The target is deoxyribosyltransferase.

Target sequence: MKIFISQPMQNKTDAEILAERERAIKAAKAKWGDDVEALESFFQGAPAEAKPLWFLGESLKVMADAGAVIVCKGWSNARGCKVEIVAAEAYKLPVFFMIGNKVYEFNE

Starting minibinder sequence: MESESESESEAEEARREALMELLEQAEDALEDLAASNTGEDQEKEDAVIRTILKYIVREMLREFLEQQ

Backbone model:
Amino acid sequence: MKIFISQPMQNKTDAEILAERERAIKAAKAKWGDDVEALESFFQGAPAEAKPLWFLGESLKVMADAGAVIVCKGWSNARGCKVEIVAAEAYKLPVFFMIGNKVYEFNE
Amino acid sequence: MESESESESEAEEARREALMELLEQAEDALEDLAASNTGEDQEKEDAVIRTILKYIVREMLREFLEQQ
């Protein structure tokens, strides 16, 4: 199953971002098994002056291939995460939230 | 509409800030509950966490959309 990982990026190092992503993948595998595939969320070839909205647009394109969305801690203060959650809900993608080291389904 | 809308806007903003603070505290409490959720009552605690999470998420998204 393909998952999209929605995580806050602002004021975070690359190492923190990757560590949180790894925690989310581990939790997803605990729930759905080892055949979970996390969709890539690093974007190369961005325009030289790409704005936050451009990156959000690329995230939504990636999310279109997902079977589920996993939202990481800190989302409530991250505008990008909130837009991604609203989009996922509007298009009936299952949304799960990271609490501790487990995922909890929002929409059941 | 009338001048009372500015007074209500100030009260509404204060209420929103208080609500957001409470929701953040509730999220932190869920993290603590989930960290201790390893015993025989794990299924019951998961159900409690999920119920509270749904409420937190709904309220935070509602506040986000109302600001737009």

All structures and binding outcomes below are computed by a model, and none has been measured.

The first mutant has alanine in place of the binder's Glu27 and aspartate in place of Arg50. The pair is predicted to be harmless. Glu27, on the first helix, gives up hydrogen bonds to the target's Trp75 and Ser76. On the second helix, Asp50 trades a salt bridge with target Glu108 for a hydrogen bond to the Glu105 backbone. The binder shifts, and new bonds from its Glu13 and Arg16 may compensate. The starting design remains the template, meaning the best design so far, from which each mutant is made and against which it is judged.

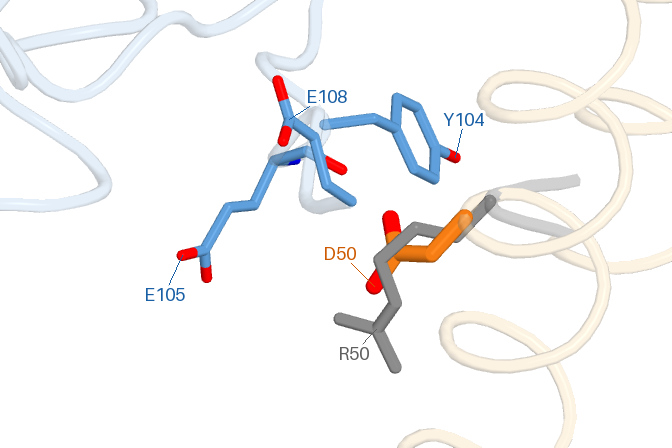
Aspartate in place of Arg50 near the target's Tyr104, Glu105 and Glu108, with the old side chain gray, the new one orange and target residues blue. Dashes in these pictures mark polar contacts in a single prediction; the text goes by what most predictions agree on, which may be fewer bonds.

With histidine in place of Leu30 and proline in place of Asp46, the binder underperforms in silico. Leu30 rests against the target's Ile99, a nonpolar contact that histidine does not keep. Proline still touches target Tyr104, but lacks aspartate's hydrogen bond to it and its salt bridge to Lys102. The pose moves, and either substitution could be responsible.

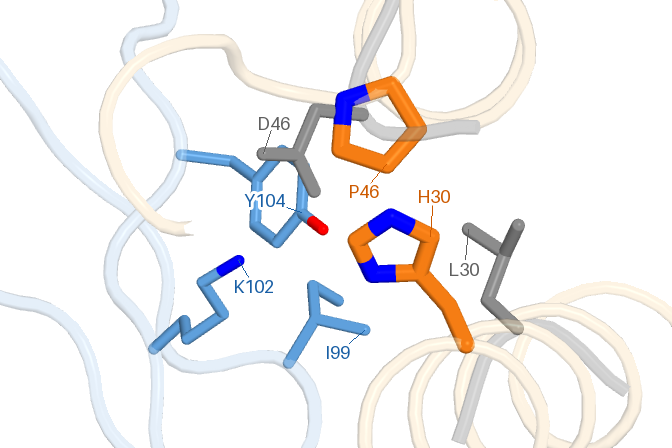
Proline in place of Asp46 and histidine in place of Leu30, with the target's Ile99, Lys102 and Tyr104.

Next come aspartate in place of Val57 and histidine in place of Leu65, which are predicted to weaken binding severely. No reliable bound arrangement emerges. In the template, Val57 sits among the target's Trp75, Phe97 and Phe106, whereas Leu65 only grazes target Val86. Burying a charge among aromatic rings is costly, so aspartate is the likelier cause, though it is not tested alone.

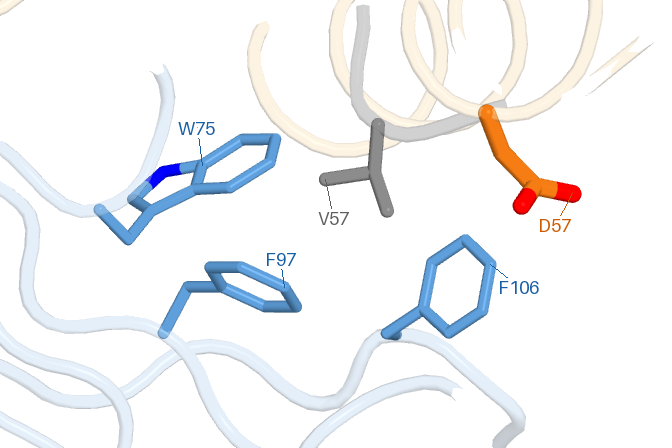
Aspartate in place of Val57, laid onto the template's pose beside the target's Trp75, Phe97 and Phe106.

Isoleucine in place of Val57, together with phenylalanine in place of Met60, leaves predicted binding about level. Isoleucine keeps valine's aromatic partners. Met60 lies against the target's Trp75 and Ser76, while phenylalanine reaches Lys82, Ile85 and Val86 on a target helix. The binder's Leu61 loses its own contacts with Lys82 and Ile85, so the ring may be taking over packing more than adding it.

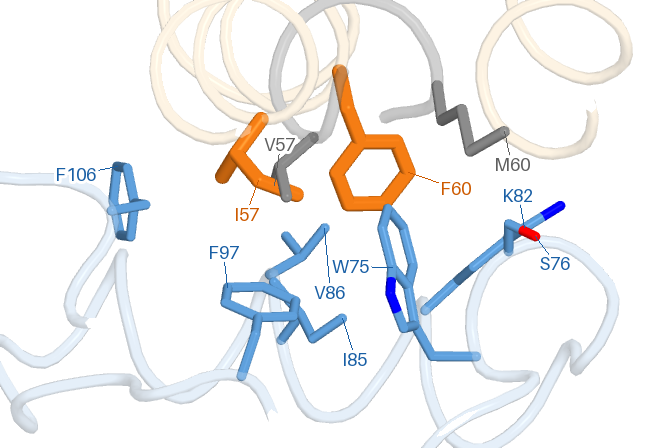
Isoleucine in place of Val57 and phenylalanine in place of Met60, with target residues including Trp75, Lys82, Ile85 and Phe97.

A related mutant carries leucine in place of Val57, again with phenylalanine in place of Met60. It too performs much like the template in silico. Leucine meets the target's Trp75, Phe97 and Phe106, and Phe60 again takes over contacts from Leu61. In this setting the aromatic patch seems to accept a larger aliphatic side chain without rewarding it. Neither mutant is carried forward.

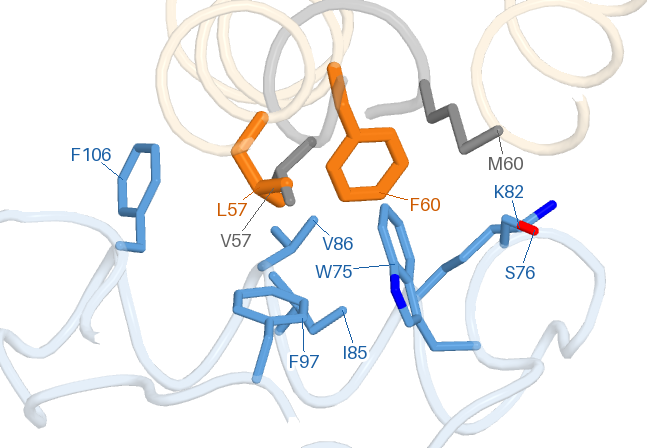
Leucine in place of Val57 and phenylalanine in place of Met60, with target residues including Trp75, Val86, Phe97 and Phe106.

Methionine in place of Phe64 and phenylalanine in place of Leu65 are predicted to make little difference. Near the end of the second helix, Phe64 covers the target's Arg79, Lys82 and Val83. Methionine keeps Lys82 and picks up Val86, which Phe65 also touches. One set of nonpolar contacts appears to stand in for another, and the template is kept.

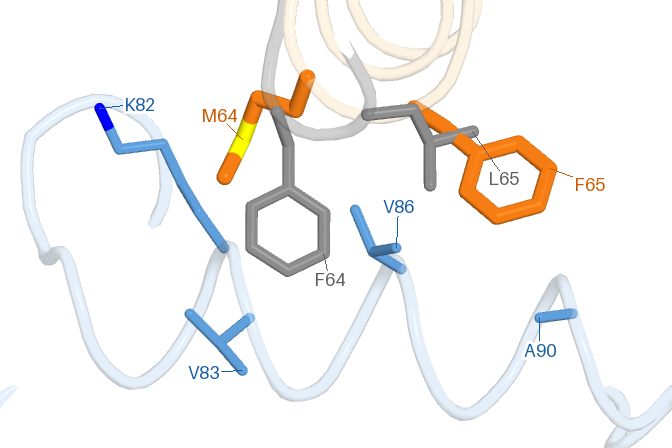
Methionine in place of Phe64 and phenylalanine in place of Leu65 near the target's Lys82, Val83, Val86 and Ala90, with the old binder laid onto the new pose.

At the same positions, tryptophan in place of Phe64 and arginine in place of Leu65 are predicted to strengthen binding. Tryptophan lies against the target's Lys82 and Val83, arginine finds no consistent partner, and the binder's Leu61 gains contact with target Trp75. The broader ring may cover this surface better, but the contacts do not clearly explain the gain, especially as the binder's Glu27 loses hydrogen bonds. Both substitutions enter the template.

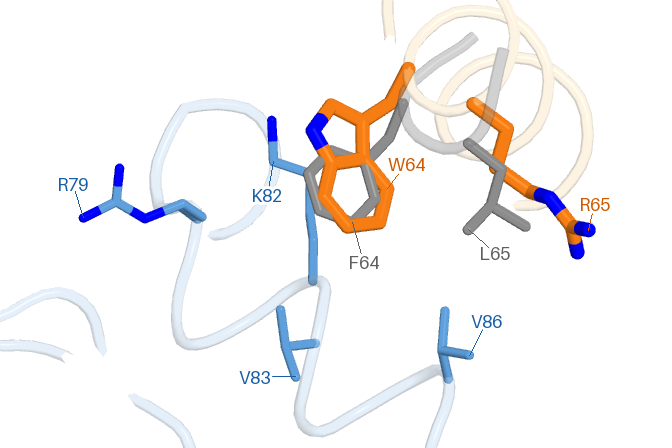
Tryptophan in place of Phe64 and arginine in place of Leu65, with the target's Arg79, Lys82, Val83 and Val86.

The following mutant combines glutamine in place of Met20 with phenylalanine in place of Met60, and it outperforms the template in silico. Met20, on the first helix, has no regular partner, but glutamine's amide hydrogen-bonds to the target's Ser76 backbone and to Lys82. Phe60 now keeps target Trp75 while also reaching Lys82, Ile85 and Val86. Since Phe60 brings no net gain in the earlier mutants, the benefit may come from glutamine or from the ring's changed surroundings. This becomes the template.

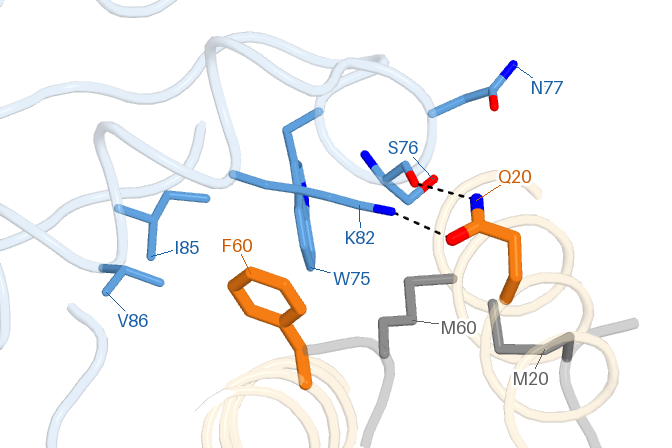
Phenylalanine in place of Met60 and glutamine in place of Met20, with target residues including Trp75, Ser76, Lys82 and Ile85.

Lysine in place of Leu23 and glutamate in place of Gln42 are predicted to be harmful. Leu23 only brushes the target's Trp75 and Ser76, and lysine does no more. Glu42 forms a salt bridge with target Lys102, but the binder's Leu53 loses its packing on target Ile99 and Tyr104. An exposed ion pair may be poor compensation for that nonpolar contact.

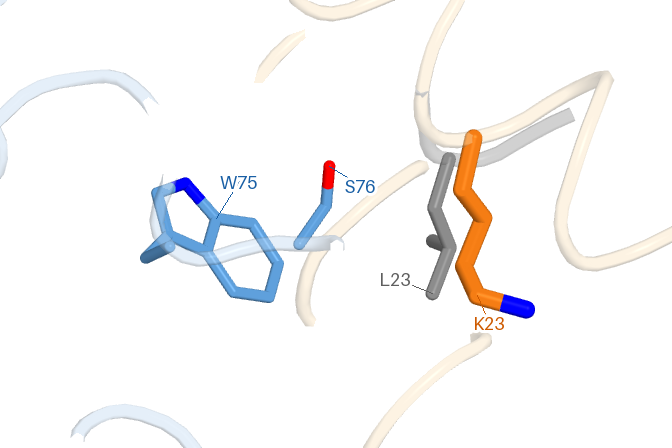
Lysine in place of Leu23 beside the target's Trp75 and Ser76.

Putting alanine in place of both Asn37 and Glu63 is predicted to be helpful. Neither position, one in the connecting loop and one on the second helix, holds a lasting contact with the target before or after. The interface gains nothing, and the binder's Trp64 even loses target Val83, so contacts do not explain the result. An effect on the binder's own fold is possible. Both alanines are carried forward.

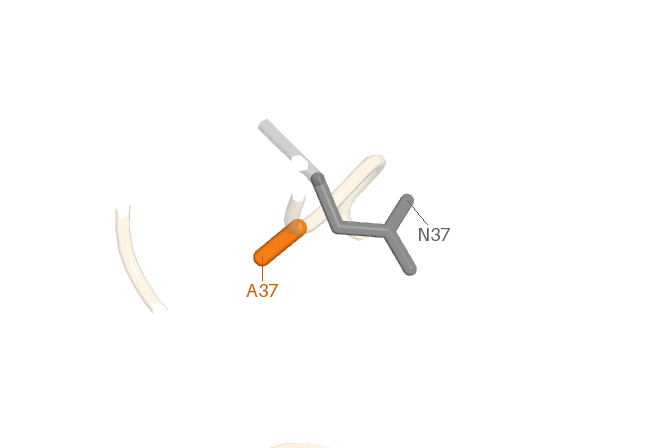
Alanine in place of Asn37, with no target residue close enough to be drawn.

A mutant with lysine in place of Glu24 and isoleucine in place of Val57 underperforms in silico. Glu24 leans on the target's Asn77, whereas lysine merely skims Ser76. Isoleucine retains the target's Trp75, Phe97 and Phe106. The lost loop contact or a tighter fit at position 57 could contribute, although isoleucine is tolerated in the earlier template.

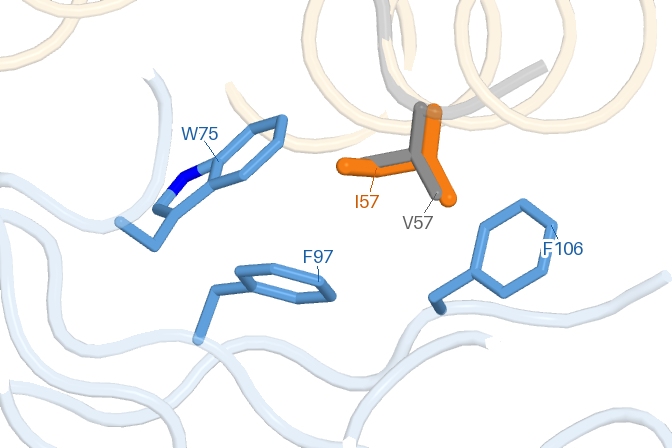
Isoleucine in place of Val57 among the target's Trp75, Phe97 and Phe106.

Predicted binding weakens with tryptophan in place of Gln42 and isoleucine in place of Leu53. The large ring at 42 makes only glancing contact with the target's Lys102, where glutamine has no steady partner. Leu53 lies across target Phe97 and Tyr104, while isoleucine touches Phe97 and Ile99. Branching closer to the backbone may make isoleucine a poorer fit to this surface.

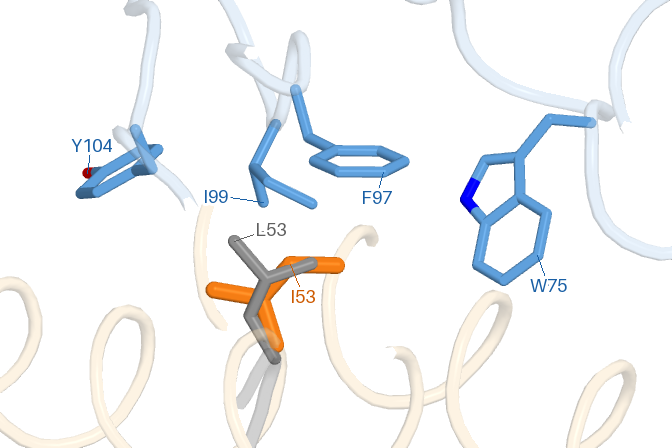
Isoleucine in place of Leu53, with the target's Trp75, Phe97, Ile99 and Tyr104.

When histidine in place of Glu24 accompanies isoleucine in place of Leu53, the result is again predicted to be harmful. Histidine turns the packing against the target's Asn77 into a hydrogen bond, and the binder's Gln20 bonds to Asn77 too. Ile53, however, retains only target Phe97. Both mutants with Ile53 lose Tyr104 at this position and fall behind, which suggests that leucine's shape matters.

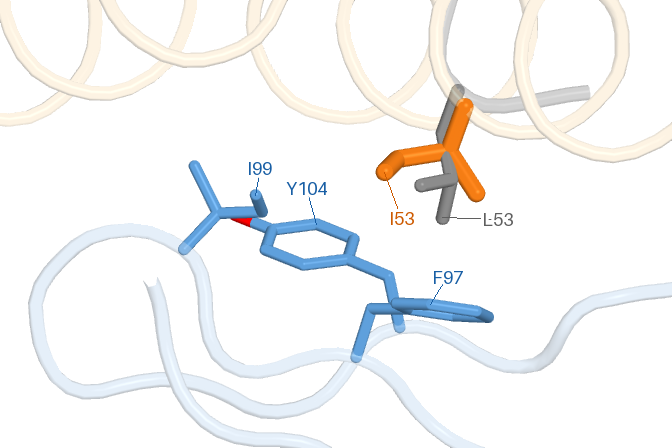
Isoleucine in place of Leu53, with the target's Phe97, Ile99 and Tyr104.

Arginine in place of Glu31 and serine in place of Arg65 are predicted to weaken binding greatly, and the model cannot place the binder with confidence. Glu31 lies against the target's Lys73 and hydrogen-bonds to the Gly100 backbone. Arg65, in the current template, forms salt bridges with target Glu89 and Glu108. The mutant plausibly suffers twice, by bringing a positive charge near a lysine and by removing one from the glutamates.

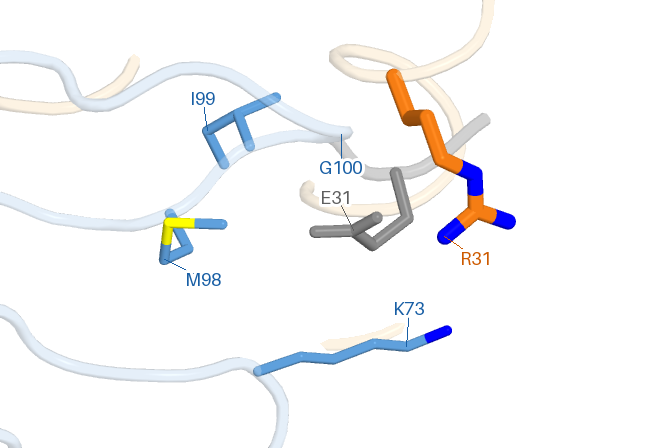
Arginine in place of Glu31, with the target's Lys73, Met98, Ile99 and Gly100.

With tyrosine in place of both Leu30 and Phe60, the mutant underperforms by a wide margin in silico. Its position on the target is uncertain, so only the old contacts offer clues. Leu30 sits on the target's Ile99, where a bulky ring may not fit. Phe60 lies among target Trp75, Lys82, Ile85 and Val86, a largely nonpolar site that may resist an added hydroxyl.

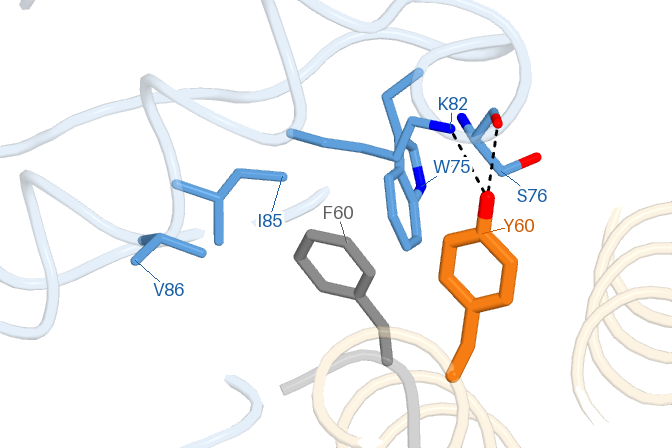
Tyrosine in place of Phe60, with the target's Trp75, Ser76, Lys82, Ile85 and Val86.

Lysine in place of Glu24, paired with threonine in place of Arg58, is predicted to be harmless. Lysine again lets go of the target's Asn77, and the short threonine barely reaches target Phe106, against which arginine packs. Neither contact seems essential. This also suggests that Lys24 alone does not explain the earlier decline alongside Ile57. The template is unchanged.

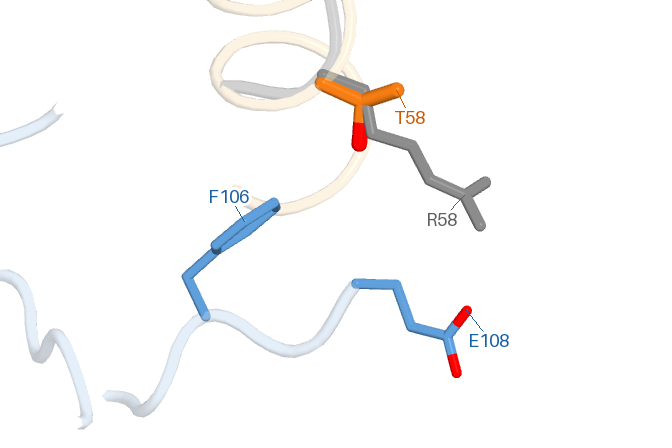
Threonine in place of Arg58 near the target's Phe106 and Glu108.

Isoleucine in place of Gln20 and phenylalanine in place of Asp46 are predicted to be very harmful. No trustworthy complex is obtained. Neither new side chain can replace the polar bonds of the old: Gln20 to the target's Ser76 and Lys82, and Asp46 to its Lys102 and Tyr104. The decline with Pro46 also points toward a need for aspartate, though both tests include another substitution.

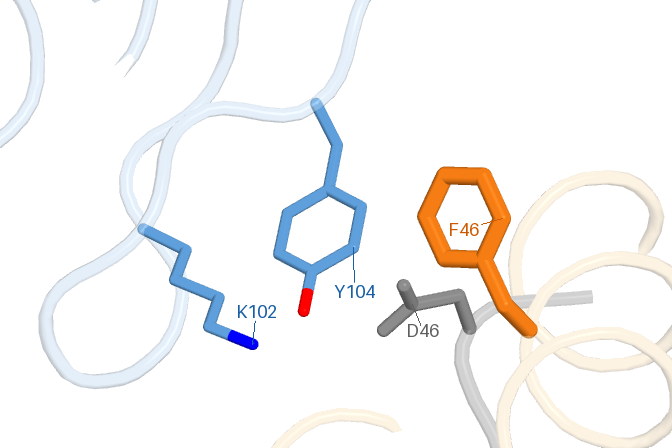
Phenylalanine in place of Asp46 beside the target's Lys102 and Tyr104.

Phenylalanine in place of Arg50 and tyrosine in place of Lys54 give essentially no change in silico. Phe50 keeps arginine's contact with the target's Tyr104 and adds Glu105. Tyr54 settles against target Phe106, Asn107 and Glu108, which lysine scarcely reaches, while the binder's Arg58 loses Phe106. Extra contact along this rather polar stretch seems to earn little, and the template stays.

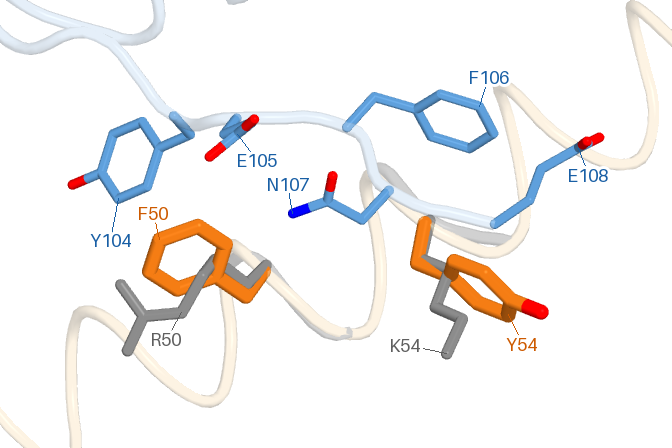
Tyrosine in place of Lys54 and phenylalanine in place of Arg50, with the target's Tyr104 through Glu108.

A mutant bearing tyrosine in place of both Ile49 and Phe60 is predicted to bind far more weakly. Tyr49 keeps isoleucine's partners, the target's Ile99 and Tyr104, but the binder's Glu27, Glu31 and Ala34 each lose a contact. Tyr60 hydrogen-bonds to the backbone of target Lys82 and no longer touches Ile85. Both mutants with Tyr60 fare very badly, suggesting that the hydroxyl disturbs the fit, although extra bulk at 49 may contribute here.

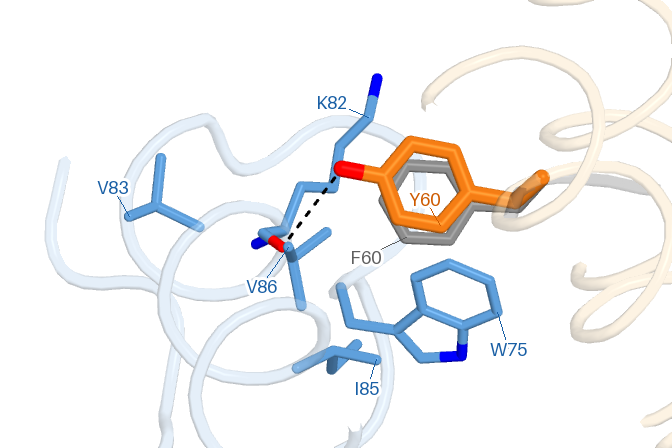
Tyrosine in place of Phe60, with the target's Trp75, Lys82, Val83, Ile85 and Val86.

The best design overall is the template carrying Gln20, Ala37, Phe60, Ala63, Trp64 and Arg65. It far outperforms the starting design in silico, and its interface is modelled with confidence.

Final sequence: MESESESESEAEEARREALQELLEQAEDALEDLAASATGEDQEKEDAVIRTILKYIVREFLRAWREQQ

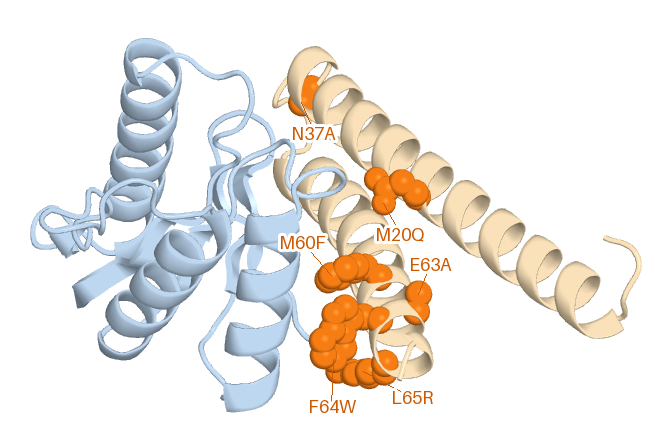
The whole final complex, with the target pale blue, the binder pale orange and the side chains that differ from the start as orange spheres.

For this target, the predictions favor a nonpolar center supplied mainly by the binder's second helix. Leucine at 53 covers the target's Phe97 and Tyr104, valine at 57 fits among Trp75, Phe97 and Phe106, and phenylalanine at 60 spans Trp75, Lys82, Ile85 and Val86. Leu61 and Trp64 extend this surface over target Val86, while Leu30, Ala34 and Ile49 surround target Ile99.

Around that center, the predictions favor matched polar groups: glutamine at 20 for the target's Ser76 and Lys82, glutamate at 31 near Lys73 and Gly100, aspartate at 46 for Lys102 and Tyr104, and arginine at 65 for Glu89 and Glu108. The binder's Glu27 bonds to the target loop around Trp75 but appears replaceable in the starting design, and positions 50, 54 and 58 also tolerate change.

The predictions argue against a charge at 57, tyrosine at 60, isoleucine at 53, polar rings at 30, and removing or reversing the charges at 31, 46 and 65. Because every mutant carries paired substitutions, these preferences remain inferences, best supported where the same substitution fares poorly with different partners, as Ile53 and Tyr60 do.